# Recognition of a Bradyrhizobium tetratricopeptide repeat protein by a nanobody

A tryptophan sits on the helical surface of this Bradyrhizobium tetratricopeptide repeat protein, where the CDR2 and CDR3 loops of a designed nanobody both reach it. All structures and binding effects described here are predicted by computation, and none has been measured.

Target sequence: MAGGEYGYCLAIALKALERFDESVPLLLEQAQIVQPDAMSWFQLATAYASVGWWREAIDAYERALALDPDYAVAMFDLGGAHWNSGDAATAAEVWAAALERFPDHELSGKLRCNFSFLFSDPAAGQPGDGAR

Starting nanobody: QVQLQESGGGLVQPGGSLRLSCAASGDISSINIVGWYRQAPGHQRELVAVKVSNGEEFYTESVKGRFTISRDNARKMVYLQMNSLKPEDTAVYYCNAMKFRTGYNPLDAEHYWGQGTQVTVSS

Backbone model:
Amino acid sequence: MAGGEYGYCLAIALKALERFDESVPLLLEQAQIVQPDAMSWFQLATAYASVGWWREAIDAYERALALDPDYAVAMFDLGGAHWNSGDAATAAEVWAAALERFPDHELSGKLRCNFSFLFSDPAAGQPGDGAR
Amino acid sequence: QVQLQESGGGLVQPGGSLRLSCAASGDISSINIVGWYRQAPGHQRELVAVKVSNGEEFYTESVKGRFTISRDNARKMVYLQMNSLKPEDTAVYYCNAMKFRTGYNPLDAEHYWGQGTQVTVSS
Repeated sequence: MAGGEYGYCLAIALKALERFDESVPLLLEQAQIVQPDAMSWFQLATAYASVGWWREAIDAYERALALDPDYAVAMFDLGGAHWNSGDAATAAEVWAAALERFPDHELSGKLRCNFSFLFSDPAAGQPGDGAR
Repeated sequence: QVQLQESGGGLVQPGGSLRLSCAASGDISSINIVGWYRQAPGHQRELVAVKVSNGEEFYTESVKGRFTISRDNARKMVYLQMNSLKPEDTAVYYCNAMKFRTGYNPLDAEHYWGQGTQVTVSS
């Protein structure tokens, strides 16, 4: 079984090479058995998200957050997975909670910029700095 | 790169209608959300309407029932039909396109803006 240090390094390399049919099984083993921590679930979630497996990505992000509720990037990405799955209502709920919990996070700024239409937020009217 | 150009603005009487157009060119293959924003003198730019590629539409409360966003993918056009116009609708209107990077991070997106078209509703 290609677990442990070699399995993780291989899985990360395969994910970086976008070889998801090979990386996902290794990342799943990592998250479930080898090192069941928030980071491992997050890495699996991003691999699922990269192939558009939104239900699986959502589950993995939620597992990461159960292990580390302060994992800001996982919370913002969970909202993104709901959005990409077509569930704008749940995305808005998750993101509203993320904005409240992590108001000064870089991703809070991007969220307000990109998805102002989901929130009654004065920042939604800011000039379009993204044109630069 | 995506280029946007608005047209259709002008002077209109209260209660009148205008249709704004936004022509898109360049690499539009990944445009996920299109929208209209407006900015009146002395105010921040505010959301008017957006349309998501899945067909969902969002409107700011003050324009609901009066404005309709639409998209014609074949002609690479975005429209804003504005009915029952009021003096408070006077603003420069900007077309916006949001292009998401690859698949899984919608917060890693690029915004493209037009240069704006003036809408003036006489008081």

With each chain numbered sequentially, that tryptophan is target W83. The nanobody's I33, L47, V50 and F58 gather around target F117. In CDR3, Y104 lies against target A49, S50 and W54, while P106 and L107 cover a largely hydrophobic patch. Each design modifies the template, the best sequence so far, and replacements always refer to the nanobody.

## L107Y

Computed binding goes down with L107Y. The leucine contacts target F76, L107, L111 and F115. Tyrosine gives up the last two, reaches target K110 and hydrogen-bonds to D77 as the nanobody shifts. The polar gain apparently does not repay the lost hydrophobic packing.

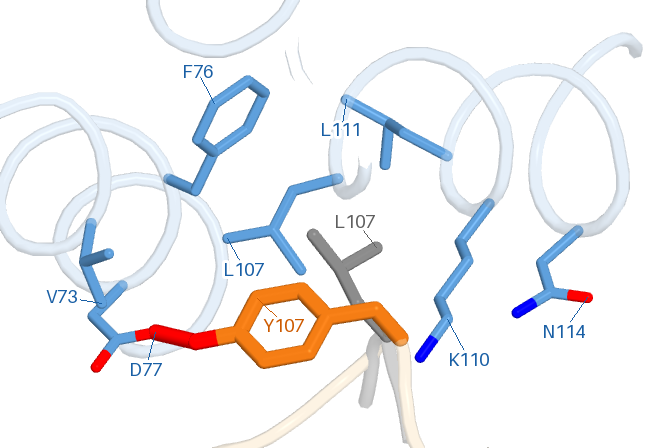
L107Y near target F76, D77 and L111, with the old side chain gray, the new one orange and target residues blue. Throughout, dashed lines are the polar contacts of just the one model drawn; only those that persist from model to model count as bonds in the text.

## N32D, F100R and Y104W

Together these replacements increase predicted affinity, and the design becomes the template. In an adjusted orientation, W104 keeps the tyrosine's partners, adds target D77 and G80, and hydrogen-bonds through its backbone to target N84. R100 trades packing against target F115 for a hydrogen bond to N84, while D32 makes no stable contact. The broader ring and new polar bonds plausibly both help, but their effects cannot be separated.

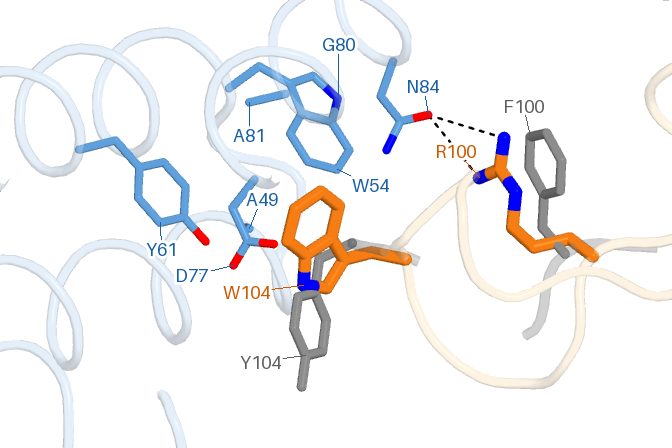
Y104W and F100R beside target W54, D77, G80 and N84.

## F58T, W104K and L107T

This combination is a far poorer predicted binder. No reliable complex emerges, so its contacts are unknown. The replaced side chains cover target F117, W54 and W95, respectively, and making all three polar probably removes too much hydrophobic surface.

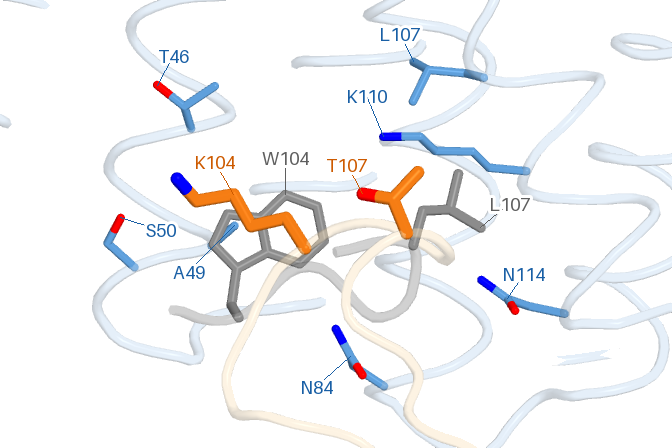
W104K and L107T with target A49, N84, K110 and N114.

## E56M, W104L and P106W

Predicted affinity decreases sharply. L104 touches only target T46, abandoning the tryptophan's whole patch. W106 retains target G80 and W95 but loses W83 and F115, and position 56 stays peripheral. The nanobody moves, suggesting too little side chain at 104, too much at 106, or both.

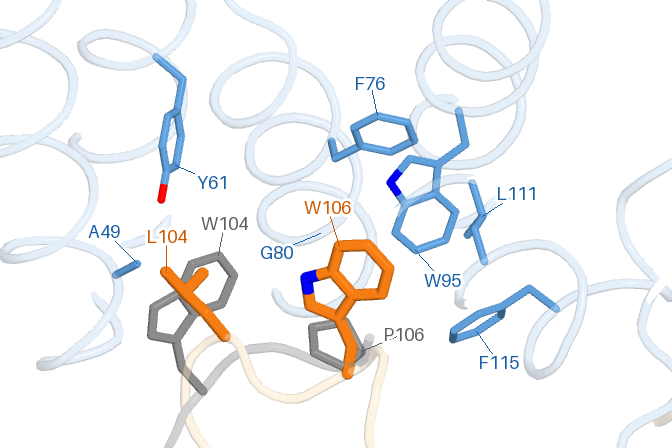
P106W and W104L among target A49, G80, W95 and F115.

## V52T, P106V and A109F

The design ranks lower than the template. F109 gains packing against target N114 and F115, but T52 loses target F117, and both V106 and W104 leave target G80 as the complex rearranges. Glycine allows close approach to a helix, which compact proline may exploit better than branched valine.

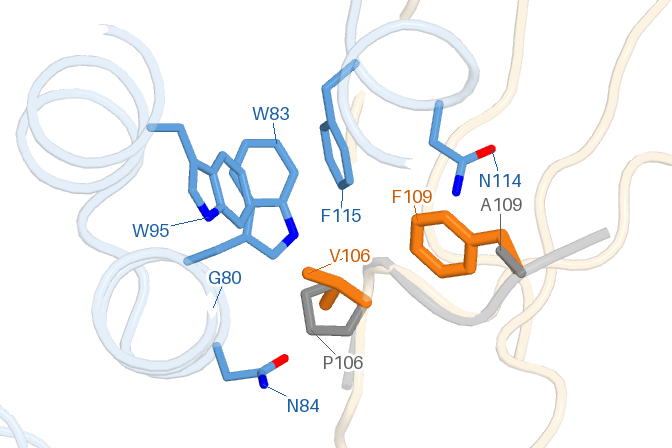
P106V and A109F near target G80, W83, N114 and F115.

## M98L, N105K and H111I

Computed binding is essentially unchanged, and the template stays. K105 turns a hydrogen bond with target D77 into a salt bridge, and L98 keeps the methionine's partners. I111, however, forfeits the histidine's hydrogen bonds to target C113 and N114. Gains and losses may cancel.

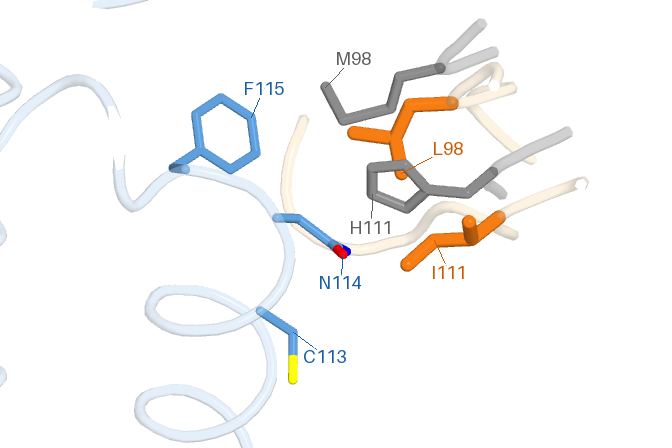
M98L and H111I beside target C113, N114 and F115.

## F58W and M98L

This pair is predicted to boost binding and is carried forward. W58 keeps target F117 but loses L118, while L98 keeps target N114 but loses F115. Elsewhere, W104 reaches target Y61. The contacts alone do not explain the gain, although a larger aromatic face may cover F117 better.

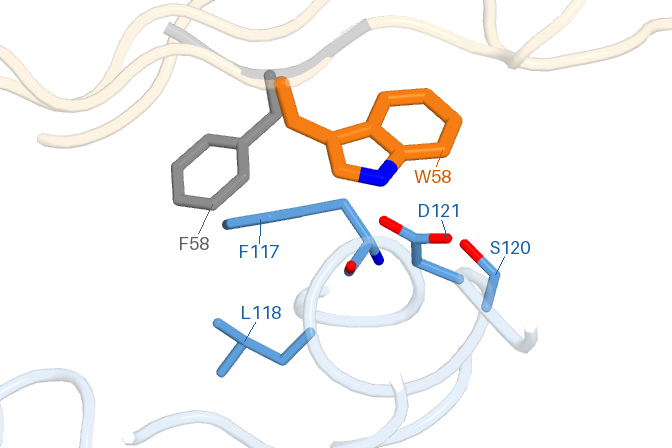
F58W next to target F117 and L118.

## D32Y, L98I and P106N

Computed binding falls steeply. N106 hydrogen-bonds to target N84 and N114 but surrenders the proline's contacts with G80, W83 and W95. Y32 gains target F115, and I98 still meets N114. A polar amide in an aromatic-lined patch is a likely liability.

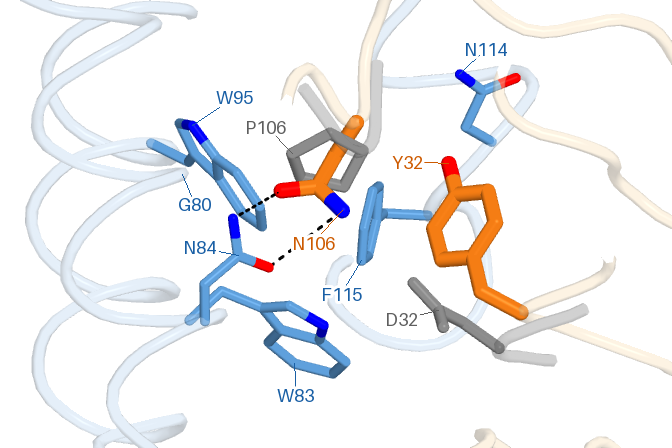
P106N and D32Y with target W83, N84, W95 and F115.

## R100N, P106R and L107Y

These replacements rank far lower, and the nanobody cannot be placed with confidence. In the template, P106 and L107 share target W95 and F115. A long, charged arginine and the previously unfavorable tyrosine presumably suit that nonpolar surface poorly.

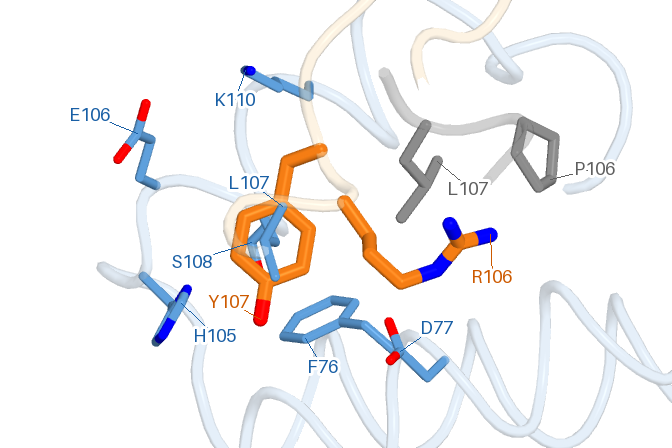
L107Y and P106R, superimposed on the template's binding position, near target F76, D77 and K110.

## D32E, W58L and L107M

A large decrease in predicted affinity follows. M107 exchanges target F76 and F115 for target L107 and K110. L58 still touches target F117, with a smaller side chain, and E32 gains a hydrogen bond to target W83. Poorer packing against the phenylalanines may account for the decline.

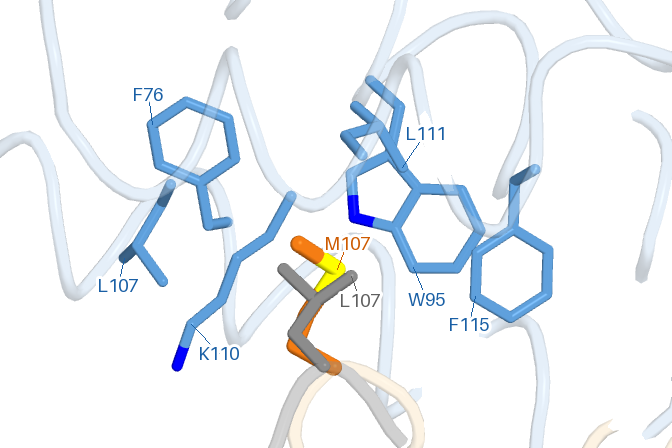
L107M among target F76, W95, K110 and F115.

## L98M and W104Y

Restoring these two starting residues is predicted to diminish binding. M98 regains target F115, but Y104 loses target Y61, D77 and G80, and the nanobody's N105 no longer bonds to D77. The backbone bond to target N84 survives, which suggests that the indole's reach matters.

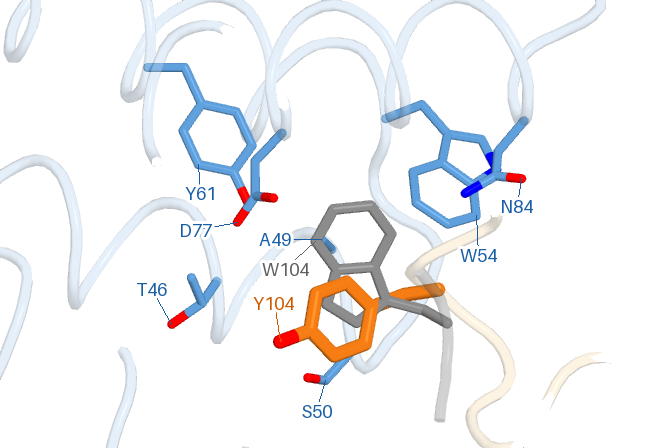
W104Y beside target W54, Y61, D77 and N84.

## L98Y and P106L

Computed binding drops markedly with this pair. The modelled complex is too uncertain to supply new contacts. In the template, L98 rests against target N114, and P106 fits among target G80, W83, W95 and F115. Both replacements add bulk and may crowd the interface, and losing proline's ring could also loosen the loop.

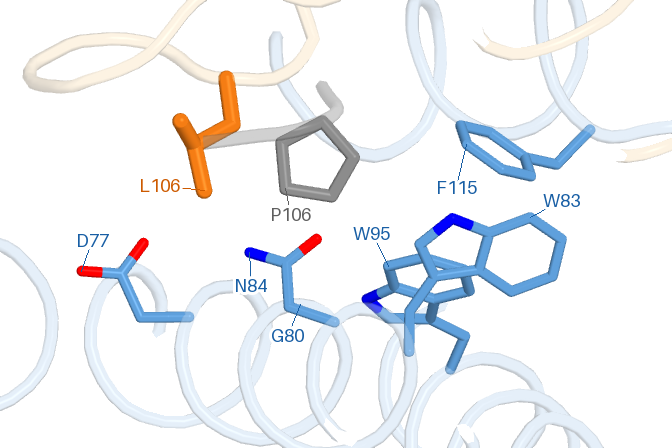
P106L, overlaid on the template's binding position, with target G80, W83, W95 and F115.

## D32N, R100Y and W104Y

The result is a much poorer predicted binder. Y100 preserves a hydrogen bond to target N84, and N32 has no lasting partner. The nanobody shifts, leaving Y104 only grazing target S50 and N84. Vacating the tryptophan's patch probably contributes, as may the altered charges.

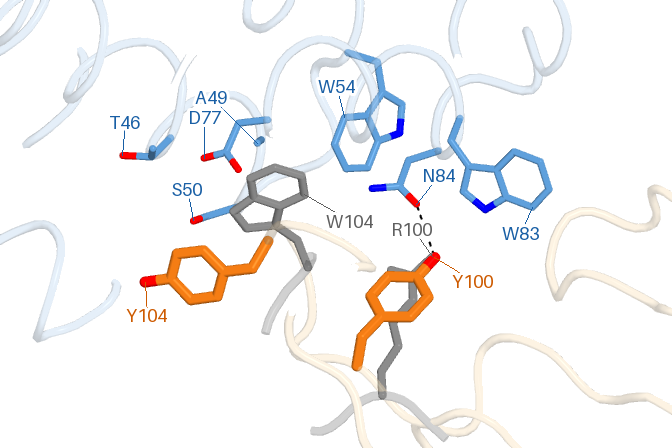
W104Y and R100Y near target S50, W54, W83 and N84.

## V52I, P106I and L107F

Predicted affinity decreases with these three larger side chains. I52 keeps the valine's partners, but I106 loses target G80, and F107 gives up target F115 while gaining target L107 and K110. The nanobody's W104 also withdraws from target Y61, D77 and G80. Extra bulk in CDR3 may hold the loop away from the helix.

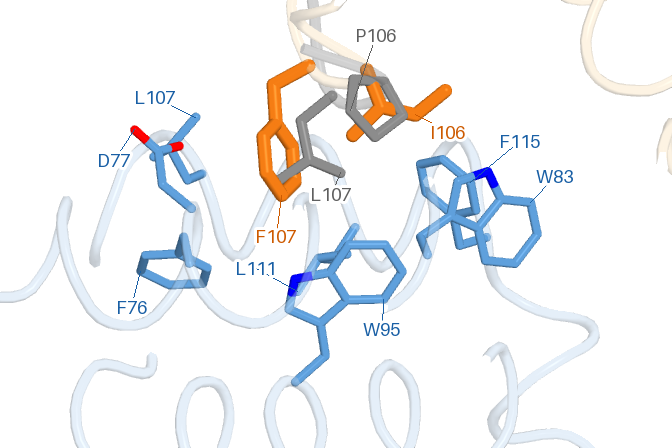
L107F and P106I among target F76, W83, W95 and F115.

## N54V, N105S and D108G

This design ranks below the template. The shorter S105 only brushes target D77, where asparagine makes a hydrogen bond, and R100 loses its bond to target N84. Nanobody positions 54 and 108 have little or no contact before or after. The missing polar bonds are a plausible cause, and glycine may add unhelpful flexibility.

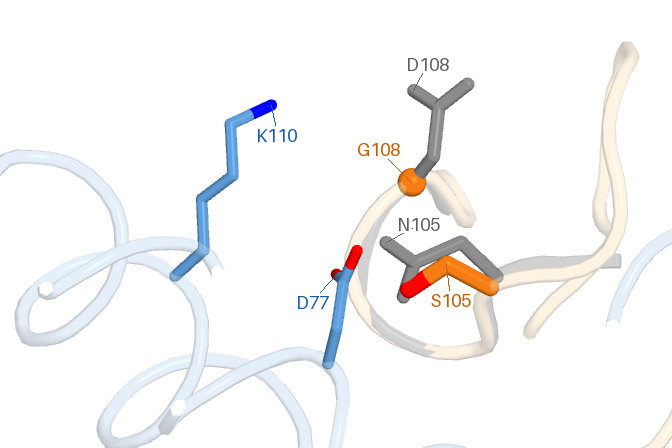
N105S and D108G with target D77 and K110.

## V52A

Computed binding goes up with V52A, which joins the template. Alanine gives up the valine's contact with target F117 but stays against W83. That tryptophan gains a hydrogen bond from the nanobody's D32, while nanobody N54 packs against it and bonds to its backbone. The smaller side chain seems to let its neighbors settle closer.

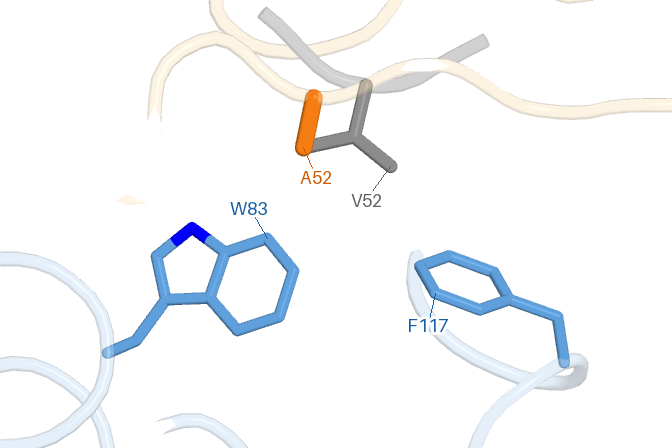
V52A beside target W83 and F117.

## E56I

Predicted affinity holds about level with E56I, and the template keeps its glutamate. Both side chains lie against target W83 and A88, although the nanobody's L47 loses target F117 in the variant. The charge at position 56 appears to matter little.

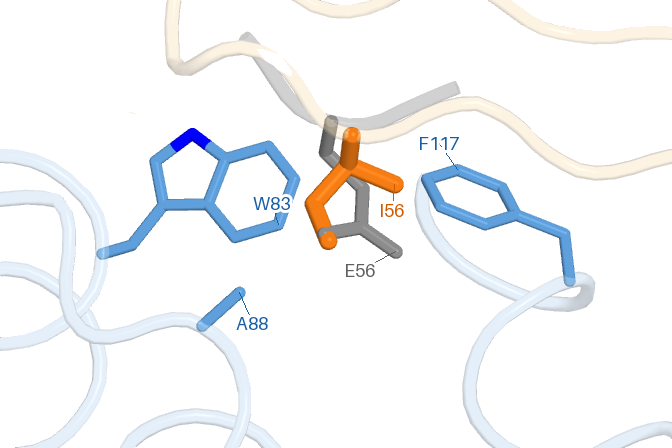
E56I near target W83, A88 and F117.

## The resulting nanobody

The best design carries N32D, V52A, F58W, M98L, F100R and Y104W. It is a far better predicted binder than the starting nanobody, and its interface is modelled with confidence.

Final nanobody: QVQLQESGGGLVQPGGSLRLSCAASGDISSIDIVGWYRQAPGHQRELVAVKASNGEEWYTESVKGRFTISRDNARKMVYLQMNSLKPEDTAVYYCNALKRRTGWNPLDAEHYWGQGTQVTVSS

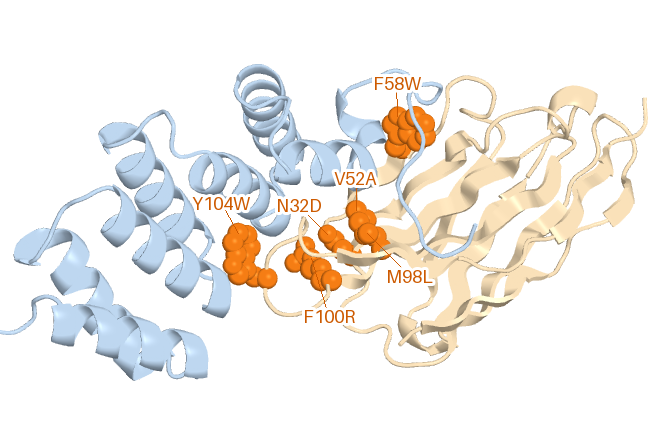
The final complex, with the target pale blue, the nanobody pale orange and side chains that differ from the start as orange spheres.

## What the predictions favor

The predictions favor a closely fitted hydrophobic core in CDR3. Tryptophan at 104 spans target A49, S50, W54, Y61, D77 and G80. Proline at 106 lies against target G80 and the surrounding aromatics, and leucine at 107 covers target F76, W95, L111 and F115. Every design that replaces one of these three residues ranks lower, although only L107Y isolates a single position.

A second nonpolar group, the nanobody's I33, L47, V50 and W58, surrounds target F117, with the benefit of W58 seen only alongside L98. Beside target W83, a small alanine is preferred to valine at 52, apparently making room for D32 and N54. Hydrogen bonds border the core, from R100 to target N84, N105 to target D77 and H111 to target N114.

The changes to avoid, by these predictions, are added bulk or polarity at 106 and 107, a smaller side chain at 104, and the removal of bordering hydrogen bonds without compensation.